Minibinder design against an archaeal STAS/SEC14 domain-containing protein

Target sequence: MKWVMHSNKKILYQDYTNLNGDKIAELIPIFTYLKLQYKEIDRLQLLNFTNSYGTKPALNALSEAARVTKHLYTKTAVLGMTGVKKILLNMLNRITSIGAKAFATEEKAKNWLIS

Starting binder, 90 residues: QIDKDLDKKLKKEMKKLLDEFFSGYSKKTIDKLADVIVDNVEVIGKEFGDFEDDEDDETVLQTLAKLMKKLRKNPNSPVFKKLMAIIAAD

The two are predicted to dock like this:
């Protein structure tokens, strides 16, 4: 997990690429702990799920992280939302009200985050 | 451990999507289809999760249609067989 700059704005990048859902479920609490240590408000985040797949533990961890950190972020963009992951994203957005938006490319996602 | 409250919320949202997608089926049938899909989300994600024709602007209903098409191409899949048995019982 790292801060990246796009047109003078900070975006928190979270790399979940090439992971099964159990590994995603392990990482989310660690990243959530670190997110709560940062002092920034009105943050922008980008989550990358390319070549990863969802499990119920991963969905539960994502839902809990959203509940705990939602107030810290104004926009959430996601990458790698292919196939069934788009359906899961739609349902999770309705449950958590996080309003995450899917993009095919990192450049499109970053442009939307700063717009 | 999955949150039991989350599981209920996922099934509720899936029922809404399937009710729109499978017009003309009973509520009981839609409820059963939603249960099977949510209970098997891991298998679906591993085995049927990638679509070669994914597009940025596609709706969730268009995505669901692609999932159903991919499941239908795999008639020996336990998930597909469960879904077909429910549809046939309607």
């Amino acid at each position: 997990m790292k801060w990246v700059m796009h047109s003078n704005k900070k975006i928190l990048y979270q790399d979940y690429t090439n992971l099964n859902g159990d590994k995603i479920a392990e990482l989310i609490p660690i990243f959530t702990y670190l997110k709560l240590q940062y002092k920034e408000i009105d943050r922008l985040q980008l989550l990358n799920f390319t070549n990863s797949y969802g499990t119920k533990p991963a969905l539960n961890a994502l839902s809990e992280a959203a509940r705990v950190t939602k107030h810290l972020y104004t926009k959430t963009a996601v990458l790698g939302m292919t196939g069934v992951k788009k359906i899961l994203l739609n349902m999770l957005n309705r449950i958590t009200s996080i309003g995450a938006k899917a993009f095919a490319t990192e450049e499109k996602a970053k442009n939307w985050l700063i717009s | 451990q999955i949150d039991k409250d989350l599981d209920k919320k996922l099934k509720k949202e899936m029922k809404k999507l399937l009710d729109e997608f499978f017009s003309g089926y009973s509520k009981k049938t839609i409820d059963k289809l939603a249960d099977v899909i949510v209970d098997n989300v891991e298998v679906i994600g591993k085995e049927f999760g990638d679509f070669e024709d994914d597009e940025d602007d596609e709706t969730v209903l268009q995505t669901l249609a692609k999932l159903m098409k991919k499941l239908r191409k795999n008639p020996n899949s336990p998930v597909f067989k469960k879904l077909m048995a429910i549809i046939a019982a309607d």

The site on this STAS/SEC14 protein combined nonpolar helical residues (Leu59, Val84, Ile87, Leu88, Met91, Ile95), basic residues (Lys56, Lys85, Lys86, Arg94) and loops around Tyr53 and Thr82. The binder met it with three helices, its N-terminus and the acidic loop following helix 2.

All structures and binding effects here were predicted by computation, not measured. Each round mutated the incumbent, the best design so far, and was judged against it. Mutations carried forward only when they produced a new incumbent.

Round 1. Binder Leu10 to Gln, in helix 1, made predicted affinity far lower. The leucine had rested against target Met91 and Ile95, and the mutant could not be placed reliably on the target. A polar amide probably suited this greasy patch poorly.

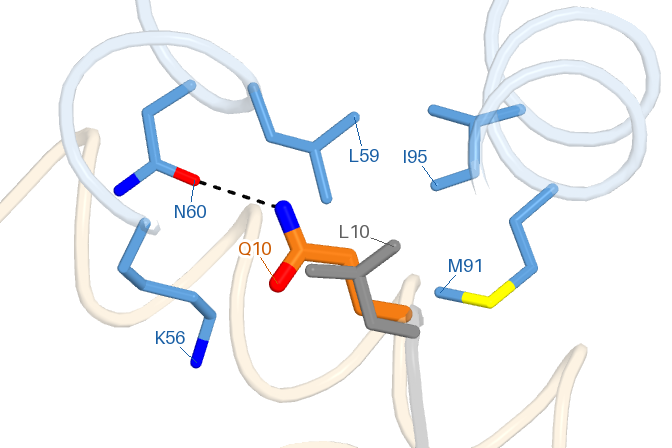
Binder Leu10 to Gln near target Met91 and Ile95, with the old side chain gray, the new one orange and target residues blue. Only one of the repeated predictions is pictured each time, with dashes for its possible hydrogen bonds; the text follows the consensus of the predictions, so the two can differ.

Round 2. Binder Met14 to Val in helix 1 and Asp54 to Asn in the acidic loop were together predicted to be very harmful. Met14 had touched target Met91, while Asp54 had hydrogen-bonded to the target's Gly83 backbone and formed a salt bridge with Lys86. No dependable complex emerged, so the shorter side chain, the lost charge or both could have been responsible.

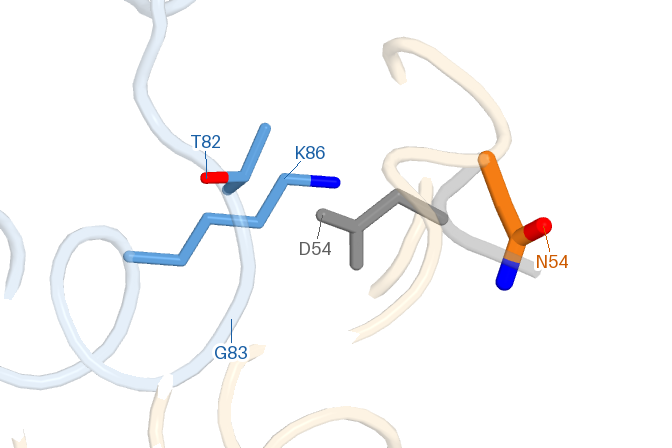
Binder Asp54 to Asn beside target Thr82, Gly83 and Lys86.

Round 3. With binder Leu6 to Gln, in helix 1, predicted affinity was much lower. Leu6 had nestled among target Leu59, Asn60, Ser63 and Ile95, and without it the binding arrangement became uncertain. Glutamine is similar in size, which pointed to polarity as the problem.

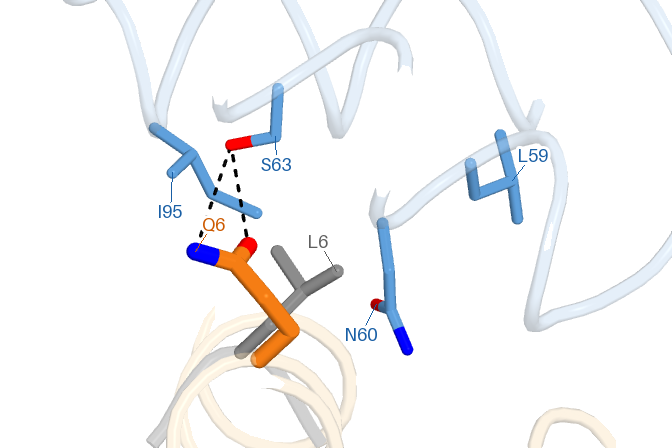
Binder Leu6 to Gln among target Leu59, Asn60, Ser63 and Ile95.

Round 4. Binder Gly45 to Asp in helix 2 and Thr63 to Val in helix 3 gave higher predicted affinity and a new incumbent. Gly45 had only grazed the target, whereas aspartate hydrogen-bonded to the target's Gly54 backbone, lay against Val84 and formed a salt bridge with Lys85. Binder Val63 kept threonine's contacts with target Lys86 and Ile87. The new polar bonds offered a plausible explanation, but valine may also have suited Ile87 better, and neither mutation was tried alone.

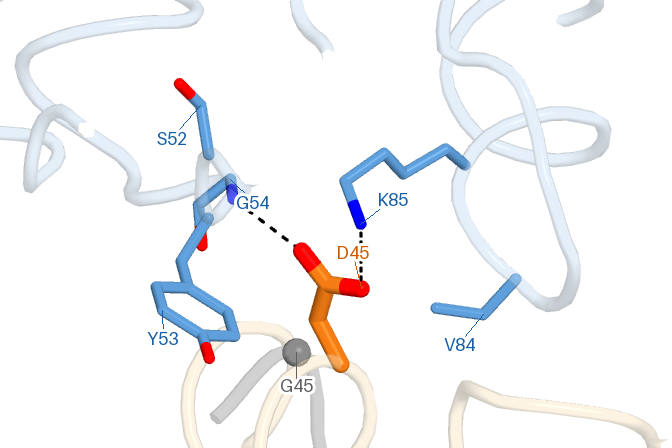
Binder Gly45 to Asp with target Tyr53, Gly54, Val84 and Lys85.

Round 5. Binder Glu13 to Arg, in helix 1, was predicted to be harmful. Both side chains lay along target Met91, Arg94 and Ile95, but the salt bridge to Arg94 gave way to neighbouring positive charges. Repulsion was the likely cost.

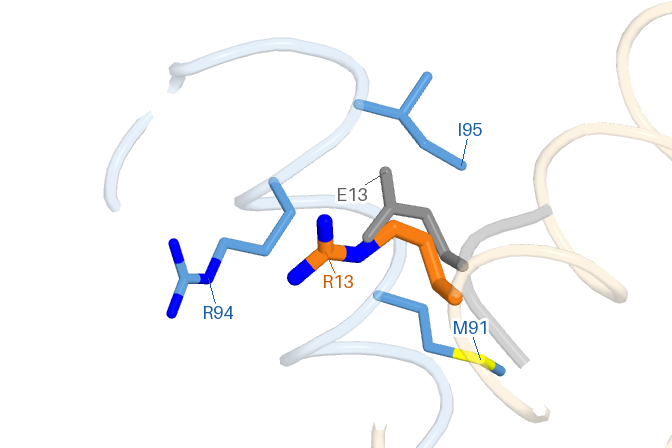
Binder Glu13 to Arg beside target Met91, Arg94 and Ile95.

Round 6. Binder Gly49 to Asn, in the acidic loop, left predicted affinity about the same. Glycine's backbone hydrogen bond to target Val84 was replaced by packing and a hydrogen bond at target Thr82, while binder Asp54 lost its bond to target Gly83. Gains and losses may have cancelled.

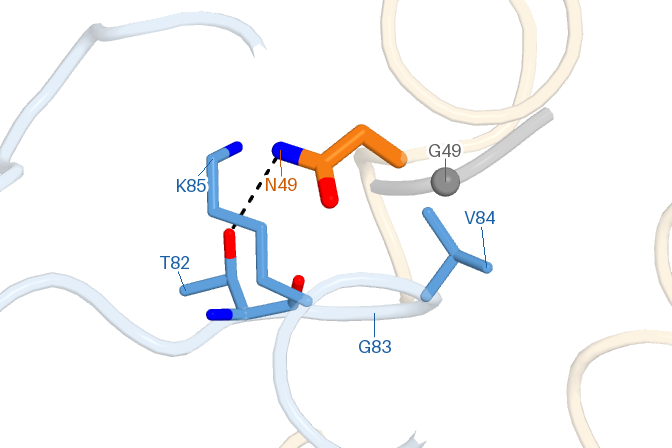
Binder Gly49 to Asn near target Thr82, Gly83 and Val84.

Round 7. Binder Glu13 to Asp and Leu17 to Tyr, both in helix 1, were predicted to be harmless but no help. The shorter acid kept the salt bridge to target Arg94 but no longer reached Ile95. Tyrosine hydrogen-bonded to target Asn90, where leucine had just brushed Ile87. Binder Lys11 and Lys16 also came near positive target residues, perhaps offsetting that bond.

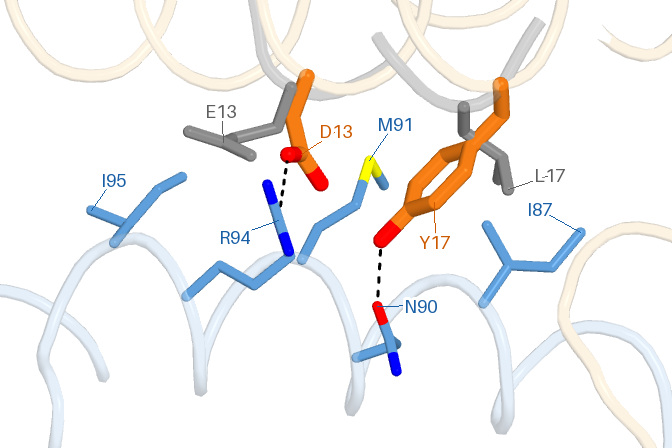
Binder Glu13 to Asp and Leu17 to Tyr with target Ile87, Asn90 and Arg94.

Round 8. Predicted affinity hardly moved with binder Lys16 to Trp in helix 1 and Lys46 to Leu in helix 2. Tryptophan made fuller contact with target Arg94, and leucine leaned on target Tyr53 as lysine had. Neither position appeared to need its charge.

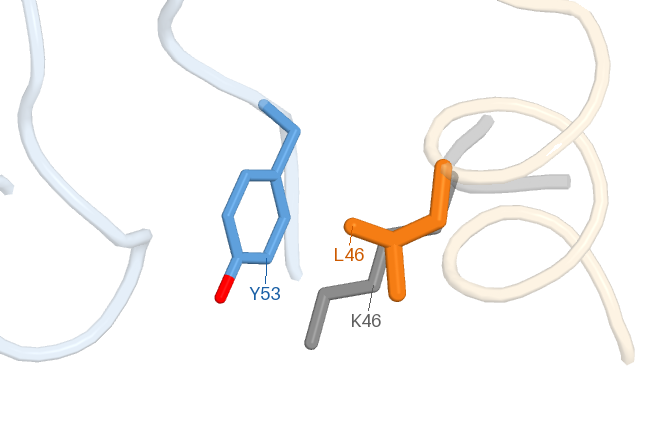
Binder Lys46 to Leu beside target Tyr53.

Round 9. With binder Leu6 to Phe, predicted affinity was much higher, and this design became the incumbent. In the previous incumbent, leucine had contacted target Leu59 and Asn60; the ring also reached Ser63, Leu92 and Ile95, although binder Leu10 lost touch with target Ile95. A larger nonpolar group seemed to fill this hollow better, consistent with glutamine's poor showing there.

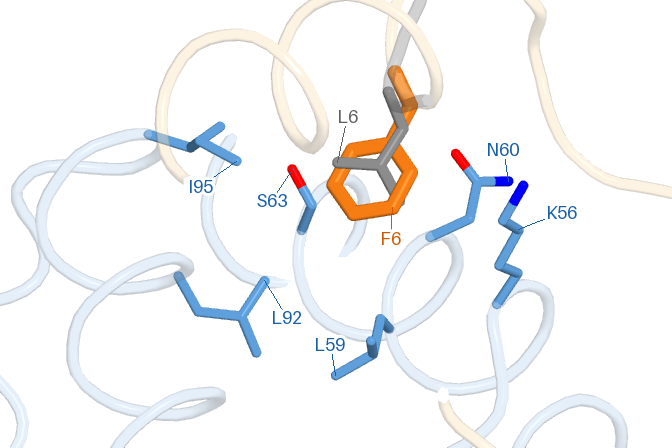
Binder Leu6 to Phe among target Leu59, Asn60, Ser63, Leu92 and Ile95.

Round 10. Binder Asp3 to Glu near the N-terminus and Glu13 to Lys made predicted affinity far lower. Position 3 only skimmed the target either way. Lysine stayed against target Arg94 and Ile95 but lost Met91, and binder Ile2 left target Lys56. Although Glu13 had no salt bridge in this incumbent, a positive charge near target Arg94 was again suspect; the share due to Glu3 was unknown.

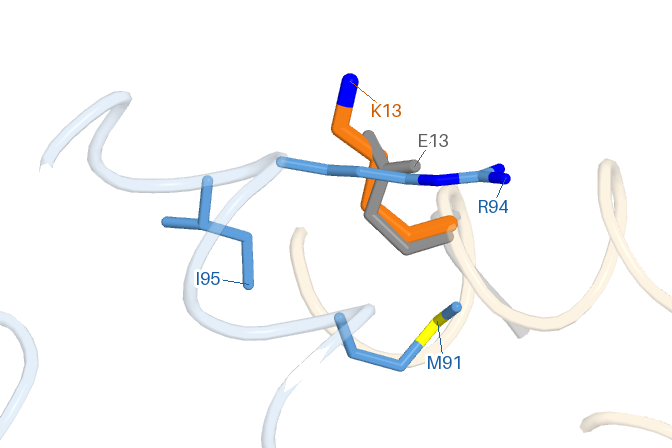
Binder Glu13 to Lys beside target Met91, Arg94 and Ile95.

Round 11. Binder Gln1 to Asn was predicted to be harmless, with no gain. Either amide made only glancing contact with target Asn60, so shortening this terminal residue presumably changed little.

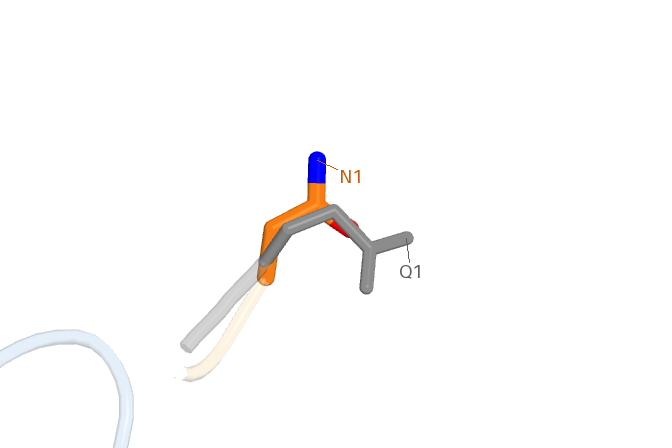
Binder Gln1 to Asn, with no target residue close enough to draw.

Round 12. Binder Ile2 to Val near the N-terminus and Val60 to Pro in helix 3 were predicted to be helpful, and both entered the incumbent. Val2 kept the contact with target Lys56 and added Pro57 and Asn60, while the binder's Asp3 backbone hydrogen-bonded to target Asn60. Proline kept target Asn90 but gave up Ile87, against which binder Leu17 now settled. A better-seated terminus or proline's rigidity could have contributed; the two were not separated.

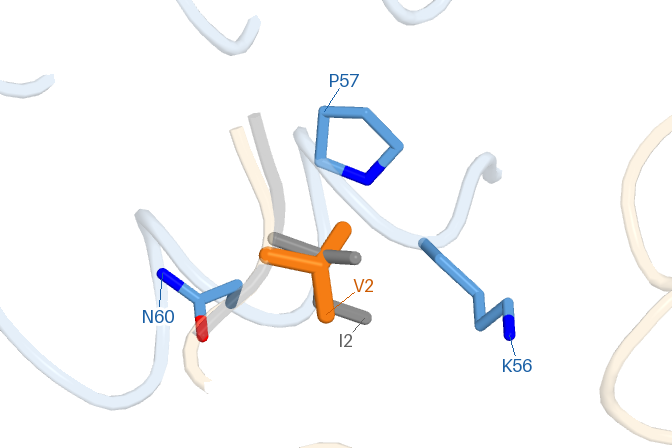
Binder Ile2 to Val with target Lys56, Pro57 and Asn60.

Round 13. Binder Phe6 to Gln was predicted to be very harmful. Glutamine hydrogen-bonded to target Ser63 but lost Leu59, Leu92 and Ile95, and the binder's N-terminal contacts loosened. The hydrogen bond apparently could not repay the lost nonpolar packing.

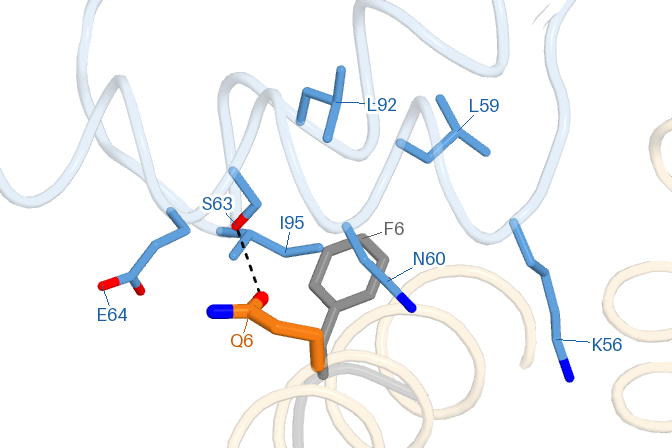
Binder Phe6 to Gln among target Leu59, Ser63, Leu92 and Ile95.

Round 14. Binder Lys46 to Arg and Asp54 to Leu lowered predicted affinity. Arginine preserved the contact with target Tyr53, but leucine gave up aspartate's hold on target Thr82, Gly83 and Lys86. That loss was the likelier cause and echoed round 2, though Asp54 was never mutated alone.

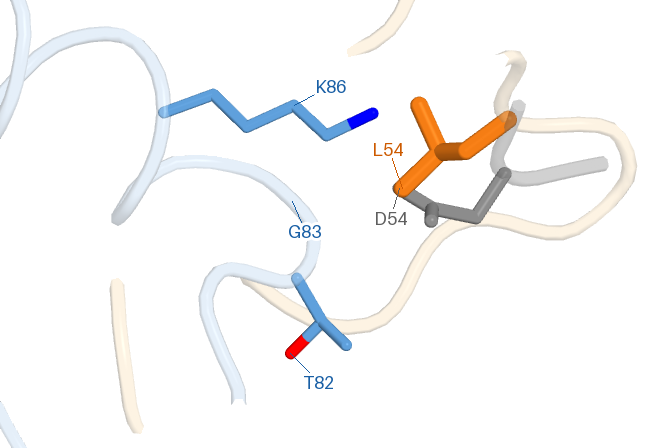
Binder Asp54 to Leu beside target Thr82, Gly83 and Lys86.

Round 15. Binder Val41 to Ile and Glu42 to Asp, in helix 2, left predicted affinity essentially unchanged. Isoleucine kept target Leu88 and traded Thr55 for Leu59, while aspartate kept target Thr55 and lost Tyr53. This stretch seemed to tolerate conservative changes.

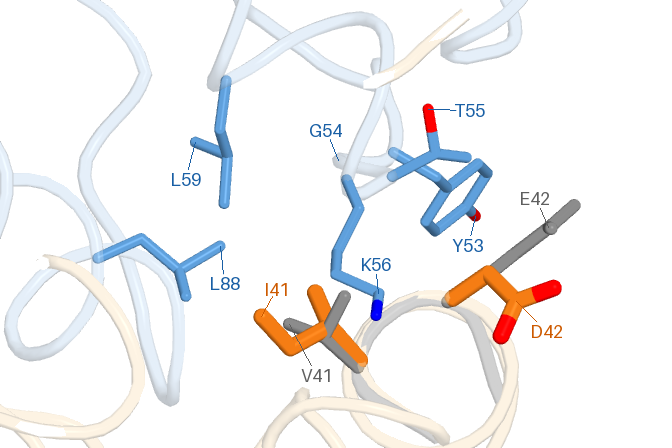
Binder Val41 to Ile and Glu42 to Asp with target Tyr53, Thr55, Leu59 and Leu88.

Round 16. Binder Asp50 to Glu, in the acidic loop, was predicted to be neutral. Aspartate had scarcely reached target Thr82, whereas glutamate hydrogen-bonded to it and formed a salt bridge with target Lys85. The contacts did not explain the lack of benefit.

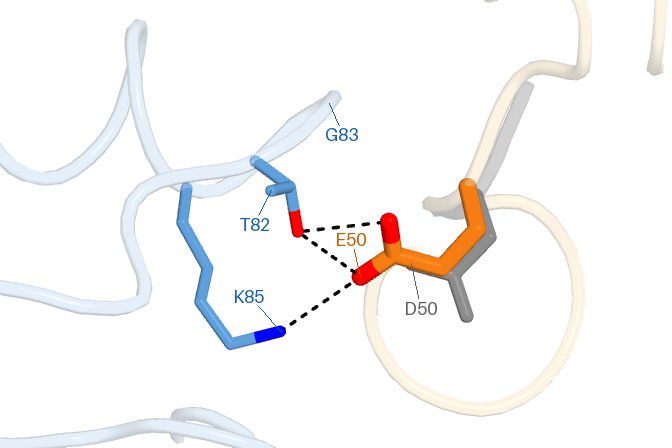
Binder Asp50 to Glu near target Thr82, Gly83 and Lys85.

Round 17. Binder Gln1 to Asn, repeated on the newer incumbent, again left predicted affinity about level. Both side chains merely brushed target Pro57 and Asn60.

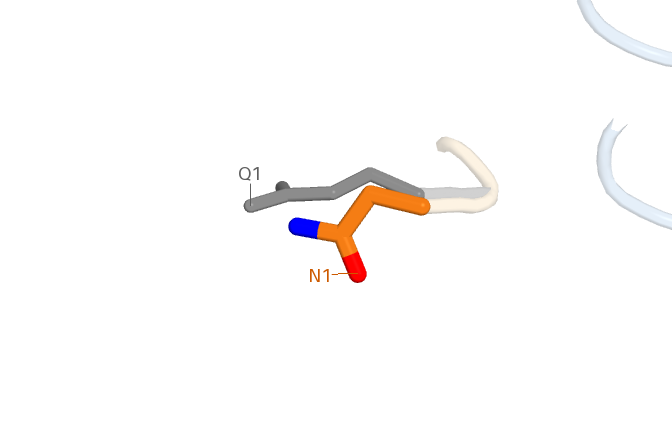
Binder Gln1 to Asn, with no target residue near enough to show.

Round 18. Binder Ile37 to Phe and Val41 to Ile, in helix 2, were predicted to be harmless, without improvement. Neither residue at position 37 engaged the target consistently, and Ile41 again exchanged target Thr55 for Leu59. Extra bulk seemed to offer little here.

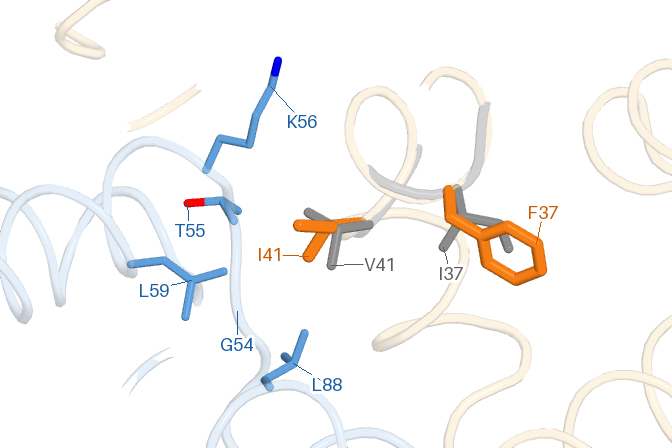
Binder Val41 to Ile and Ile37 to Phe with target Thr55, Leu59 and Leu88.

The best design was the incumbent from round 12, with far higher predicted affinity than the start. It carried Ile2 to Val, Leu6 to Phe, Gly45 to Asp, Val60 to Pro and Thr63 to Val.

Final binder: QVDKDFDKKLKKEMKKLLDEFFSGYSKKTIDKLADVIVDNVEVIDKEFGDFEDDEDDETPLQVLAKLMKKLRKNPNSPVFKKLMAIIAAD

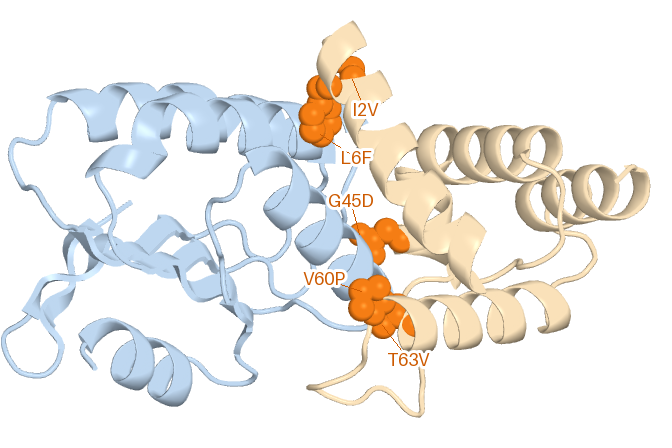
The final complex, with the target pale blue, the binder pale orange and side chains that differ from the start as orange spheres.

The predictions favored a nonpolar face on binder helix 1: phenylalanine at position 6 against target Leu59, Leu92 and Ile95, and leucine at 10 against target Met91. Around it they favored binder acids facing the target's basic residues, with position 13 near Arg94, 45 near Lys85 and 54 near Lys86. Support for Asp45 and Asp54 came only from paired mutations, as it did for binder Val2, Met14, Pro60 and Val63. The predictions disfavored glutamine at binder positions 6 and 10, positive charge at 13 and probably loss of the acid at 54, while the changes tried at 1, 16, 17, 37, 41, 42, 49 and 50 made little difference.